# Fitting an antibody Fv to a GAF domain-containing protein

A surface that mixes greasy side chains, exposed backbone and opposite charges asks a binder to bury the first without leaving the others unpaired. This site on a GAF domain-containing protein posed that problem across a short helical stretch and its neighbouring loops.

Target sequence: MGIYDVDFERGLVVNIAWSGYSAPSQPAFPMTQGLTARAIAGVRTVNAGNVADDSGYMTTFDSTRAEIIVPVLAHGHGDLVIGTLDVESEHLNAFDADAQALLEECARVLEAFWAESRLR

Starting Fv: VH: EVQLAESGGGLVQPGGSLRLSCAASGFDLRYYQMHWVRQVTGNGLEWVSTITSPGMAFYSDSVKGRFTVSRENAKNALFLQINGLRAGDTAVYYCARADVKLEQGFALWGRGTLVTVSS VL: DIQMTQSPSSLSASLGDRVTITCRASQTIDNYLNWYQQKPGKAPKLLIYGASKLQIGVPSRFSGSGSGTDFTLTISSLQPEDFATYYCQQTDDVASITFGQGTRLEIK

Predicted starting complex, target first:
Amino acid sequence: MGIYDVDFERGLVVNIAWSGYSAPSQPAFPMTQGLTARAIAGVRTVNAGNVADDSGYMTTFDSTRAEIIVPVLAHGHGDLVIGTLDVESEHLNAFDADAQALLEECARVLEAFWAESRLR
Amino acid sequence: EVQLAESGGGLVQPGGSLRLSCAASGFDLRYYQMHWVRQVTGNGLEWVSTITSPGMAFYSDSVKGRFTVSRENAKNALFLQINGLRAGDTAVYYCARADVKLEQGFALWGRGTLVTVSS
Amino acid sequence: DIQMTQSPSSLSASLGDRVTITCRASQTIDNYLNWYQQKPGKAPKLLIYGASKLQIGVPSRFSGSGSGTDFTLTISSLQPEDFATYYCQQTDDVASITFGQGTRLEIK
Repeated sequence: MGIYDVDFERGLVVNIAWSGYSAPSQPAFPMTQGLTARAIAGVRTVNAGNVADDSGYMTTFDSTRAEIIVPVLAHGHGDLVIGTLDVESEHLNAFDADAQALLEECARVLEAFWAESRLR
Repeated sequence: EVQLAESGGGLVQPGGSLRLSCAASGFDLRYYQMHWVRQVTGNGLEWVSTITSPGMAFYSDSVKGRFTVSRENAKNALFLQINGLRAGDTAVYYCARADVKLEQGFALWGRGTLVTVSS
Repeated sequence: DIQMTQSPSSLSASLGDRVTITCRASQTIDNYLNWYQQKPGKAPKLLIYGASKLQIGVPSRFSGSGSGTDFTLTISSLQPEDFATYYCQQTDDVASITFGQGTRLEIK
């Protein structure tokens, strides 16, 4: 699981926290790449039960089979995406509706914290 | 009062270029996903381009490689650079604002600017 | 690309009639479907968003239903100001937004 910041000036998505076996192999990448770009553009969760079926997939880990990406919005500011939650699994269809709902709730908590930290 | 106003349309020869502008008032354009939509007289709506709040740009296949969407946050304005114009690009060009609270529905539109490509 | 097909392409109706317009997506778009009304010489006006939610200021005679691939716009009792062209729009794929071809509603 990774938490990423959207760096508007550099056009990058930058890892700021993670959990799992190892740190992400690409701790920073263009916000226009992969399923991350789809989540940012749609301003909604992207839940890929089989990443091999998605043309936008970018390999972060060679063993990844499923990935879910949840956008984190600027609190009180329209559609502005300031970060993402990104979870990958070696198992197909790893993220059911309950898992998605939990991660979306986690994103709402981050929005409140991030708004407080990014008040300027 | 929240509004959008397009400008920069006109008559142009095939292969020519124009820069369309969309001035936003009453809201900060940088917080919203913005769109260009065109309509040939008497025909349906055709999506042209999108720029997201972080600045990602998307284009319809019919304009990809010829059109460039951008914005200037200091001017609170959206732009569409339209190059390599063809007869099929003749249309009224609208700018529109989407809103996540409306499932990305376009609740705010300008009045449009006419682009005419003549031989 | 997600193709959006409206039916019928045109329709004649009388005042007070119940009117139904359908929209079909070439793949599931869940509820990411919007409906617009457009009168000649005017920009489109958002009527329905999220398949079934009524935009502020839109009369309650308008309603939307459906999910997945099949969607319907209904006008329960047609009024003179309702003669216009109607468009559906999917926003499931924001990298390639598509509109239906339109349904022209005319007075009989």

All structures were modelled, and every effect on binding came from calculation rather than experiment. Binder residues carry HC or LC, for heavy or light chain, and are numbered sequentially along each chain; unprefixed residues belong to the target. Each variant was built on the current lead, the best design up to that point, and compared with it.

## The aromatic and hydrophobic contacts

With HC Y32L adopted, the binder was predicted to hold the target more loosely. HC Tyr32, in CDR-H1, had rested against Gly78, whereas the leucine variant gave no reliable pose. A flat ring may suit the backbone exposed at a glycine better than a branched side chain does.

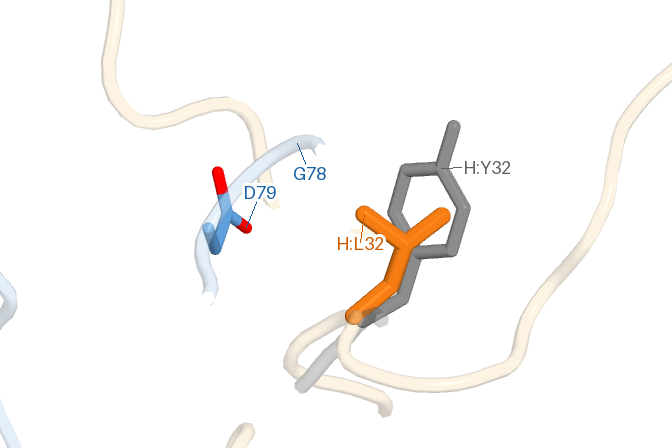
HC Y32L beside Gly78 and Asp79, with the old side chain gray, the new one orange and target residues blue. Only one of the repeated predictions is pictured each time, with dashes for its possible hydrogen bonds; only those that persist from model to model count as bonds in the text.

The HC M56Y variant would be expected to bind more weakly than the current lead. In CDR-H2, HC Met56 had lain across Met31, Thr32, Ile40 and Ala41. The tyrosine variant could not be placed with confidence, perhaps because a rigid ring cannot follow this surface as flexible methionine can.

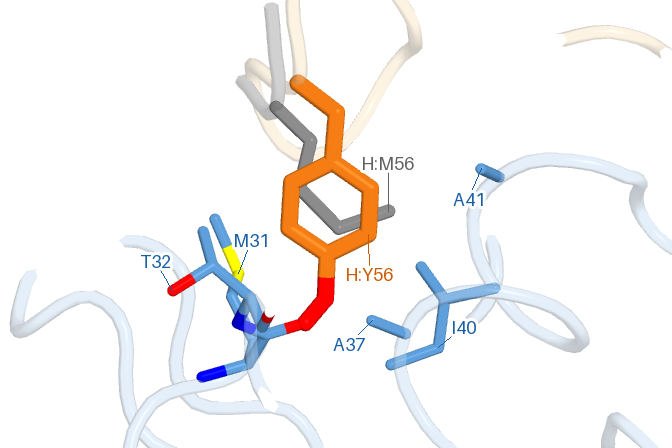
HC M56Y with Met31, Thr32, Ala37, Ile40 and Ala41.

## Around Arg44 and Asp79

LC D92A, in CDR-L3, had a neutral influence on predicted binding. Aspartate and alanine both merely grazed Arg44, so the negative charge apparently contributed little. A hydrogen bond from HC Ser53 to the Asp79 backbone also disappeared, and the starting design remained the lead.

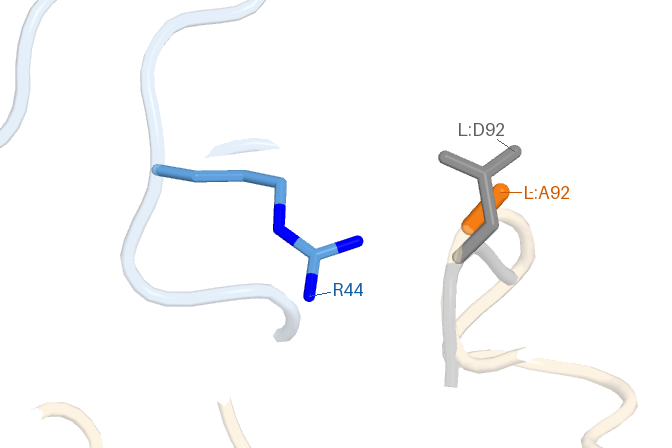
LC D92A near Arg44.

Set against the current lead, HC V100A was computed to be stronger, and it was carried forward. Both residues at this CDR-H3 position packed against Val43 and Asp79 and hydrogen-bonded to Asp79 through their backbone. The unchanged contacts did not explain the gain, though alanine may fit a tight space with less strain.

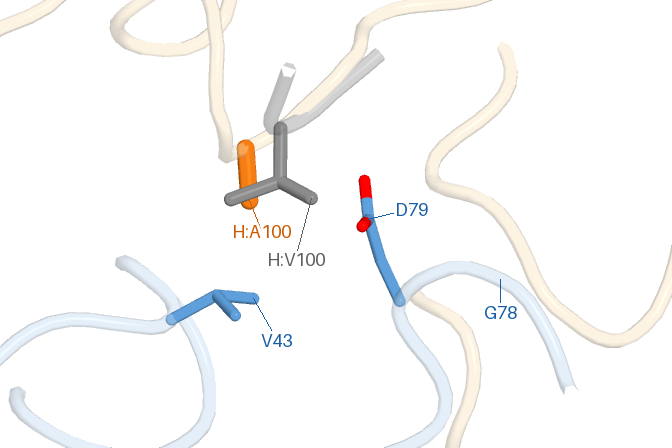
HC V100A with Val43, Gly78 and Asp79.

The HC Y31N + LC D92Y variant was predicted to bind worse. HC Tyr31, in CDR-H1, had packed against His77 and Leu80 and paired its backbone with those of Asp79 and Leu80; the asparagine made no lasting contact. LC Tyr92 kept a backbone hydrogen bond that the aspartate made to Arg44 in this lead, and it also reached Arg38. The whole pose shifted, pulling HC Tyr32 and HC Ser53 off their loop contacts, and neither edit could be blamed individually.

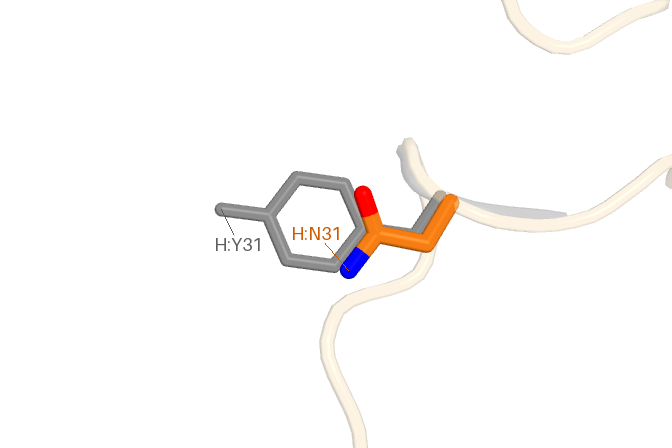
HC Y31N, with the old binder superimposed on the new pose and no target residue near enough to draw.

In silico, the HC E103G variant's affinity was on par with the current lead. Neither residue at this CDR-H3 position touched the target consistently, so there was evidently little to lose at this stage. The glutamate stayed.

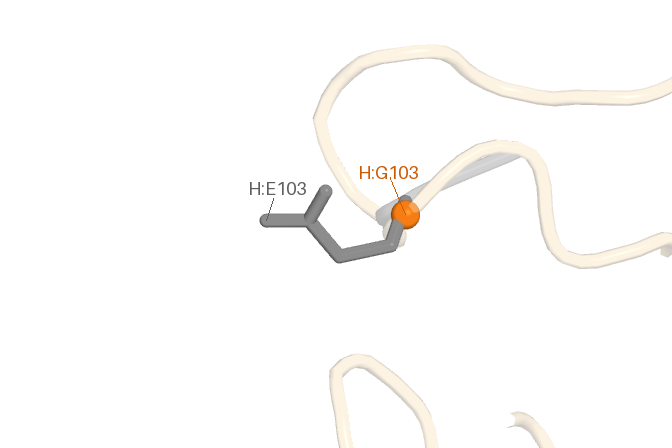
HC E103G, with no target residue near enough to draw.

## The helix and its flanking loops

Once HC Q33S was made, the binder was predicted to grip more tightly, and this variant became the lead. Glutamine and serine at this CDR-H1 position both only brushed Ala41, but HC Gln104 now packed against Gly42. The shorter side chain may have let CDR-H3 settle closer to the helix.

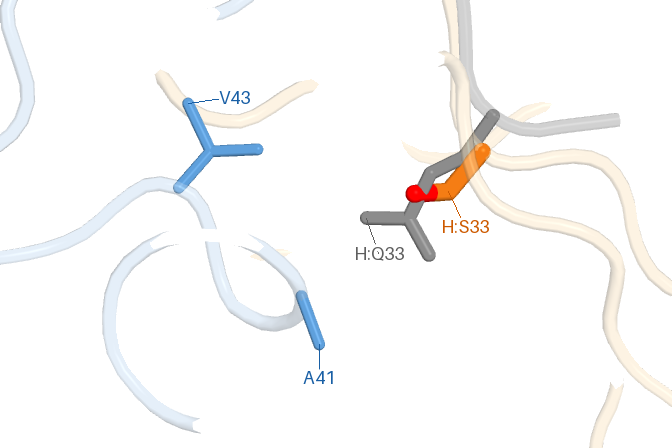
HC Q33S near Ala41 and Val43.

One would expect HC Y31N + HC T52Y to bind about as tightly as the current lead. This time HC Asn31 preserved the backbone pairing and the His77 contact, losing only the packing on Leu80. In CDR-H2, HC Tyr52 met Ala41 as the threonine had. LC Val94 traded Gly42 for Arg38, while HC Ser53 left Leu80 and HC Phe58 left Ala41. The backbone pairing may matter more than the ring at HC 31, although the second edit could have compensated. Neither was kept.

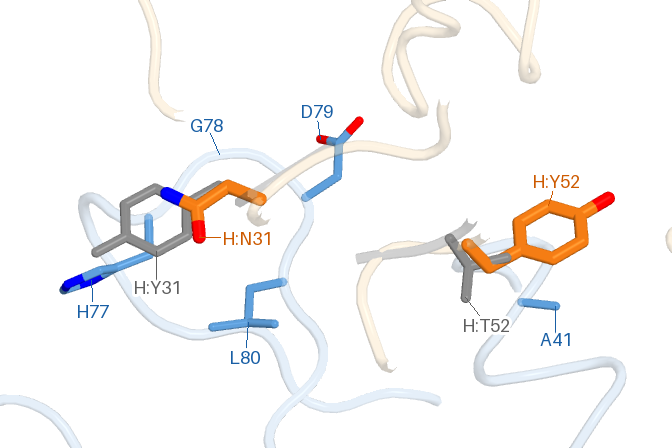
HC Y31N + HC T52Y with Ala41 and the loop from His77 to Leu80.

LC D92Y alone neither favored nor disfavored modelled binding and was set aside. Like aspartate and alanine, tyrosine scarcely reached Arg44, suggesting a tolerant position at the rim.

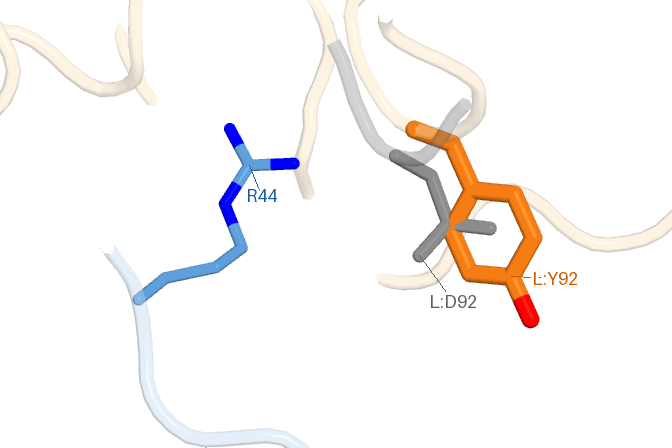
LC D92Y near Arg44.

LC Y32L, compared with the current lead, was predicted to be far weaker. The leucine in CDR-L1 still packed against Arg44, but LC Thr91 lost its backbone hydrogen bond to that residue, and a new contact between HC Met56 and Ala37 did not make up the loss. An aromatic face can attract and orient an arginine's flat, charged head, which leucine probably failed to do.

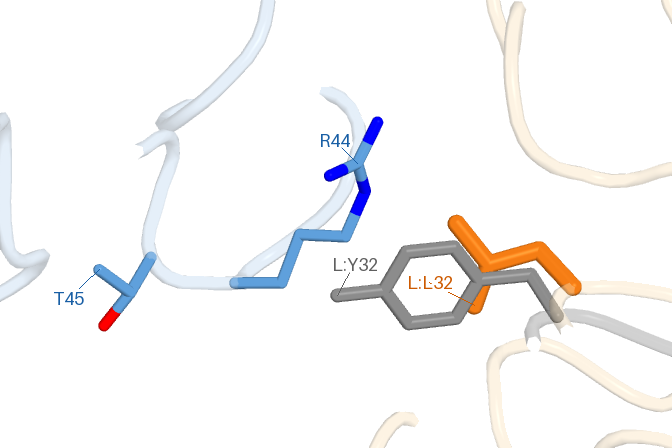
LC Y32L with Arg44 and Thr45.

The HC A57I variant was computed to bind better and took over as lead. Neither residue made steady contact with the target, so the contacts offered no explanation. Isoleucine might have steadied CDR-H2 between HC Met56 and HC Phe58.

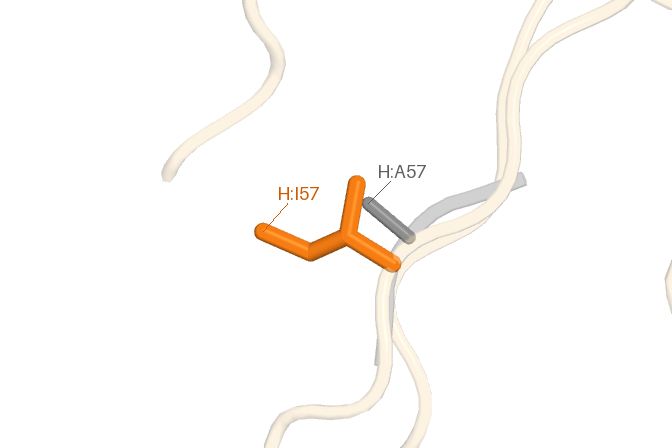
HC A57I, with no target residue near enough to draw.

## CDR-L3 and CDR-H3 at the interface

In silico, the LC T91Q variant's affinity fell far below that of the current lead. LC Thr91, in CDR-L3, had hydrogen-bonded to Arg44 through both backbone and side chain, whereas glutamine yielded no dependable pose. Although also polar, it was probably too long to reproduce that geometry.

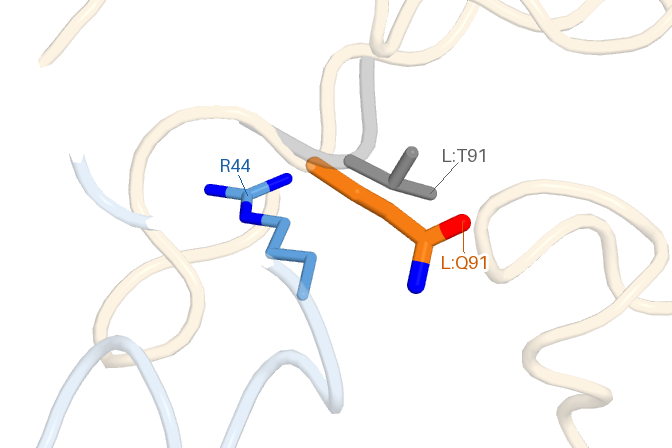
LC T91Q beside Arg44.

With HC A100V restoring the original valine, the binder was predicted to bind more loosely. The contacts with Val43 and Asp79 persisted, but HC Gln104 left Gly42, and HC Glu103 lost a salt bridge to Arg44 that the lead had by then acquired. The extra bulk seemed to disturb the rest of CDR-H3.

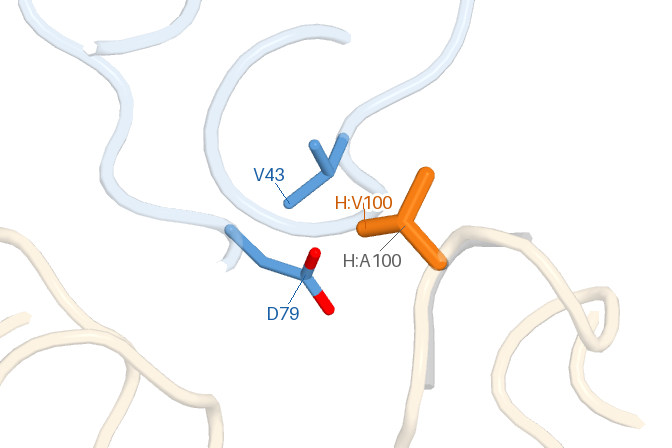
HC A100V with Val43 and Asp79.

HC A100V + LC D92N would likewise be expected to bind more weakly. Valine again kept its local contacts while the HC Glu103 salt bridge broke, and LC Asn92 stayed as marginal to Arg44 as the aspartate. Since valine alone had done similar harm, it was the likely cause.

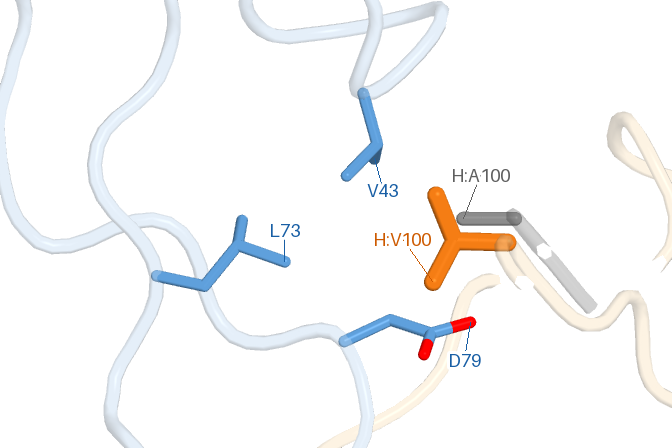
HC A100V in the double variant, with Val43, Leu73 and Asp79.

## CDR-H1 and the CDR-H2 turn

HC Y32L + HC T52N disfavored binding in the model. HC Leu32 retained the tyrosine's contact with Asp79 but not that with Gly78. HC Asn52 hardly met Ala41, where threonine had packed, and HC Gln104 lost Gly42. The result agreed with that of HC Y32L alone, though the asparagine's share was unresolved.

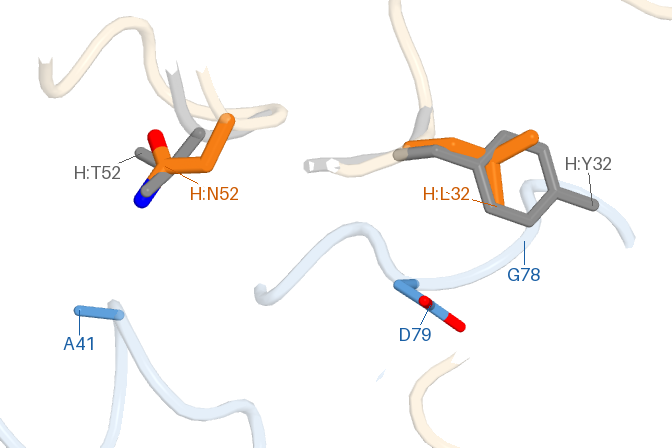
HC Y32L + HC T52N with Ala41, Gly78 and Asp79.

HC G55K and the current lead were predicted to be equivalent, so the edit was dropped. Lysine, like glycine, only skimmed Met31. The turn apparently had room for a side chain but gained nothing from a charged one.

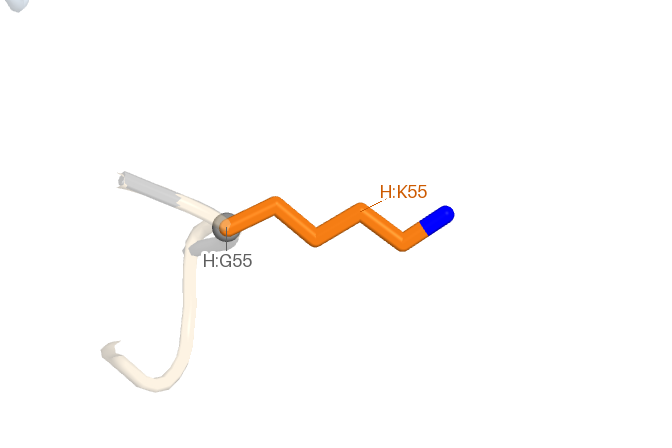
HC G55K, with no target residue near enough to draw.

The HC P54T + HC G55L variant was predicted to bind better and became the lead. HC Thr54 kept the proline's contacts with Phe8, Met31 and Ile40, while HC Leu55 packed against Phe8, which glycine had not reached. HC Thr52 lost its contact with Ala41. Extra hydrophobic burial was a plausible cause, but neither edit was tested alone.

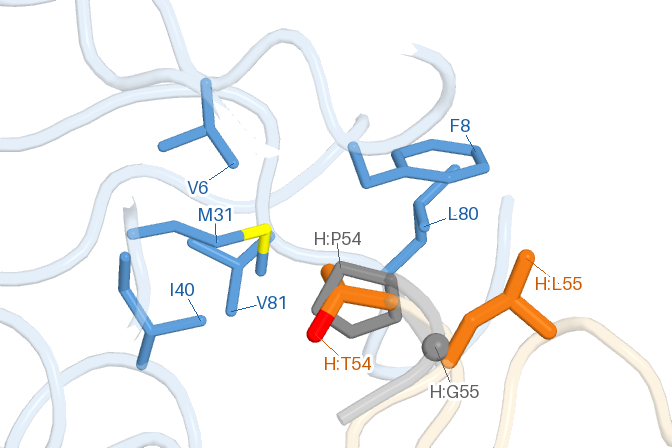
HC P54T + HC G55L with Val6, Phe8, Met31, Ile40, Leu80 and Val81.

## What the site asked of a binder

The best design carried Q33S, P54T, G55L, A57I and V100A, all in HC. It was predicted to bind far better than the starting Fv, with a confidently modelled interface.

Final Fv: VH: EVQLAESGGGLVQPGGSLRLSCAASGFDLRYYSMHWVRQVTGNGLEWVSTITSTLMIFYSDSVKGRFTVSRENAKNALFLQINGLRAGDTAVYYCARADAKLEQGFALWGRGTLVTVSS VL: DIQMTQSPSSLSASLGDRVTITCRASQTIDNYLNWYQQKPGKAPKLLIYGASKLQIGVPSRFSGSGSGTDFTLTISSLQPEDFATYYCQQTDDVASITFGQGTRLEIK

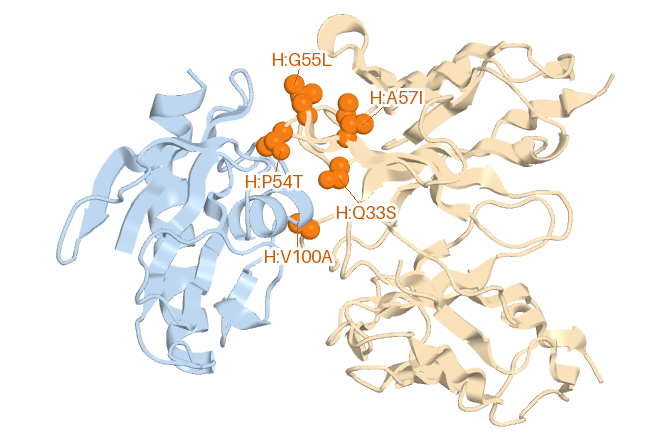
The final complex, with the target pale blue, the binder pale orange and the changed side chains as orange spheres.

At Arg44, the predictions favored an aromatic ring at LC 32 and a short hydrogen-bonding threonine at LC 91; replacing either caused the largest losses. HC Glu103 added a salt bridge in later leads, while LC 92 tolerated alanine or tyrosine.

Along the loop from His77 to Leu80, they favored backbone pairing through HC 31 and tyrosine at HC 32. Over the patch around Phe8, Met31 and Ile40, they favored flexible methionine at HC 56 and the pairing of HC Thr54 with HC Leu55, backed by HC Ile57 away from the target. Near Ala41 and Val43, small residues at HC 33 and HC 100 fared best.

The predictions argued against leucine in place of the tyrosine at HC 32 or LC 32, glutamine at LC 91, tyrosine at HC 56 and the bulk of valine at HC 100.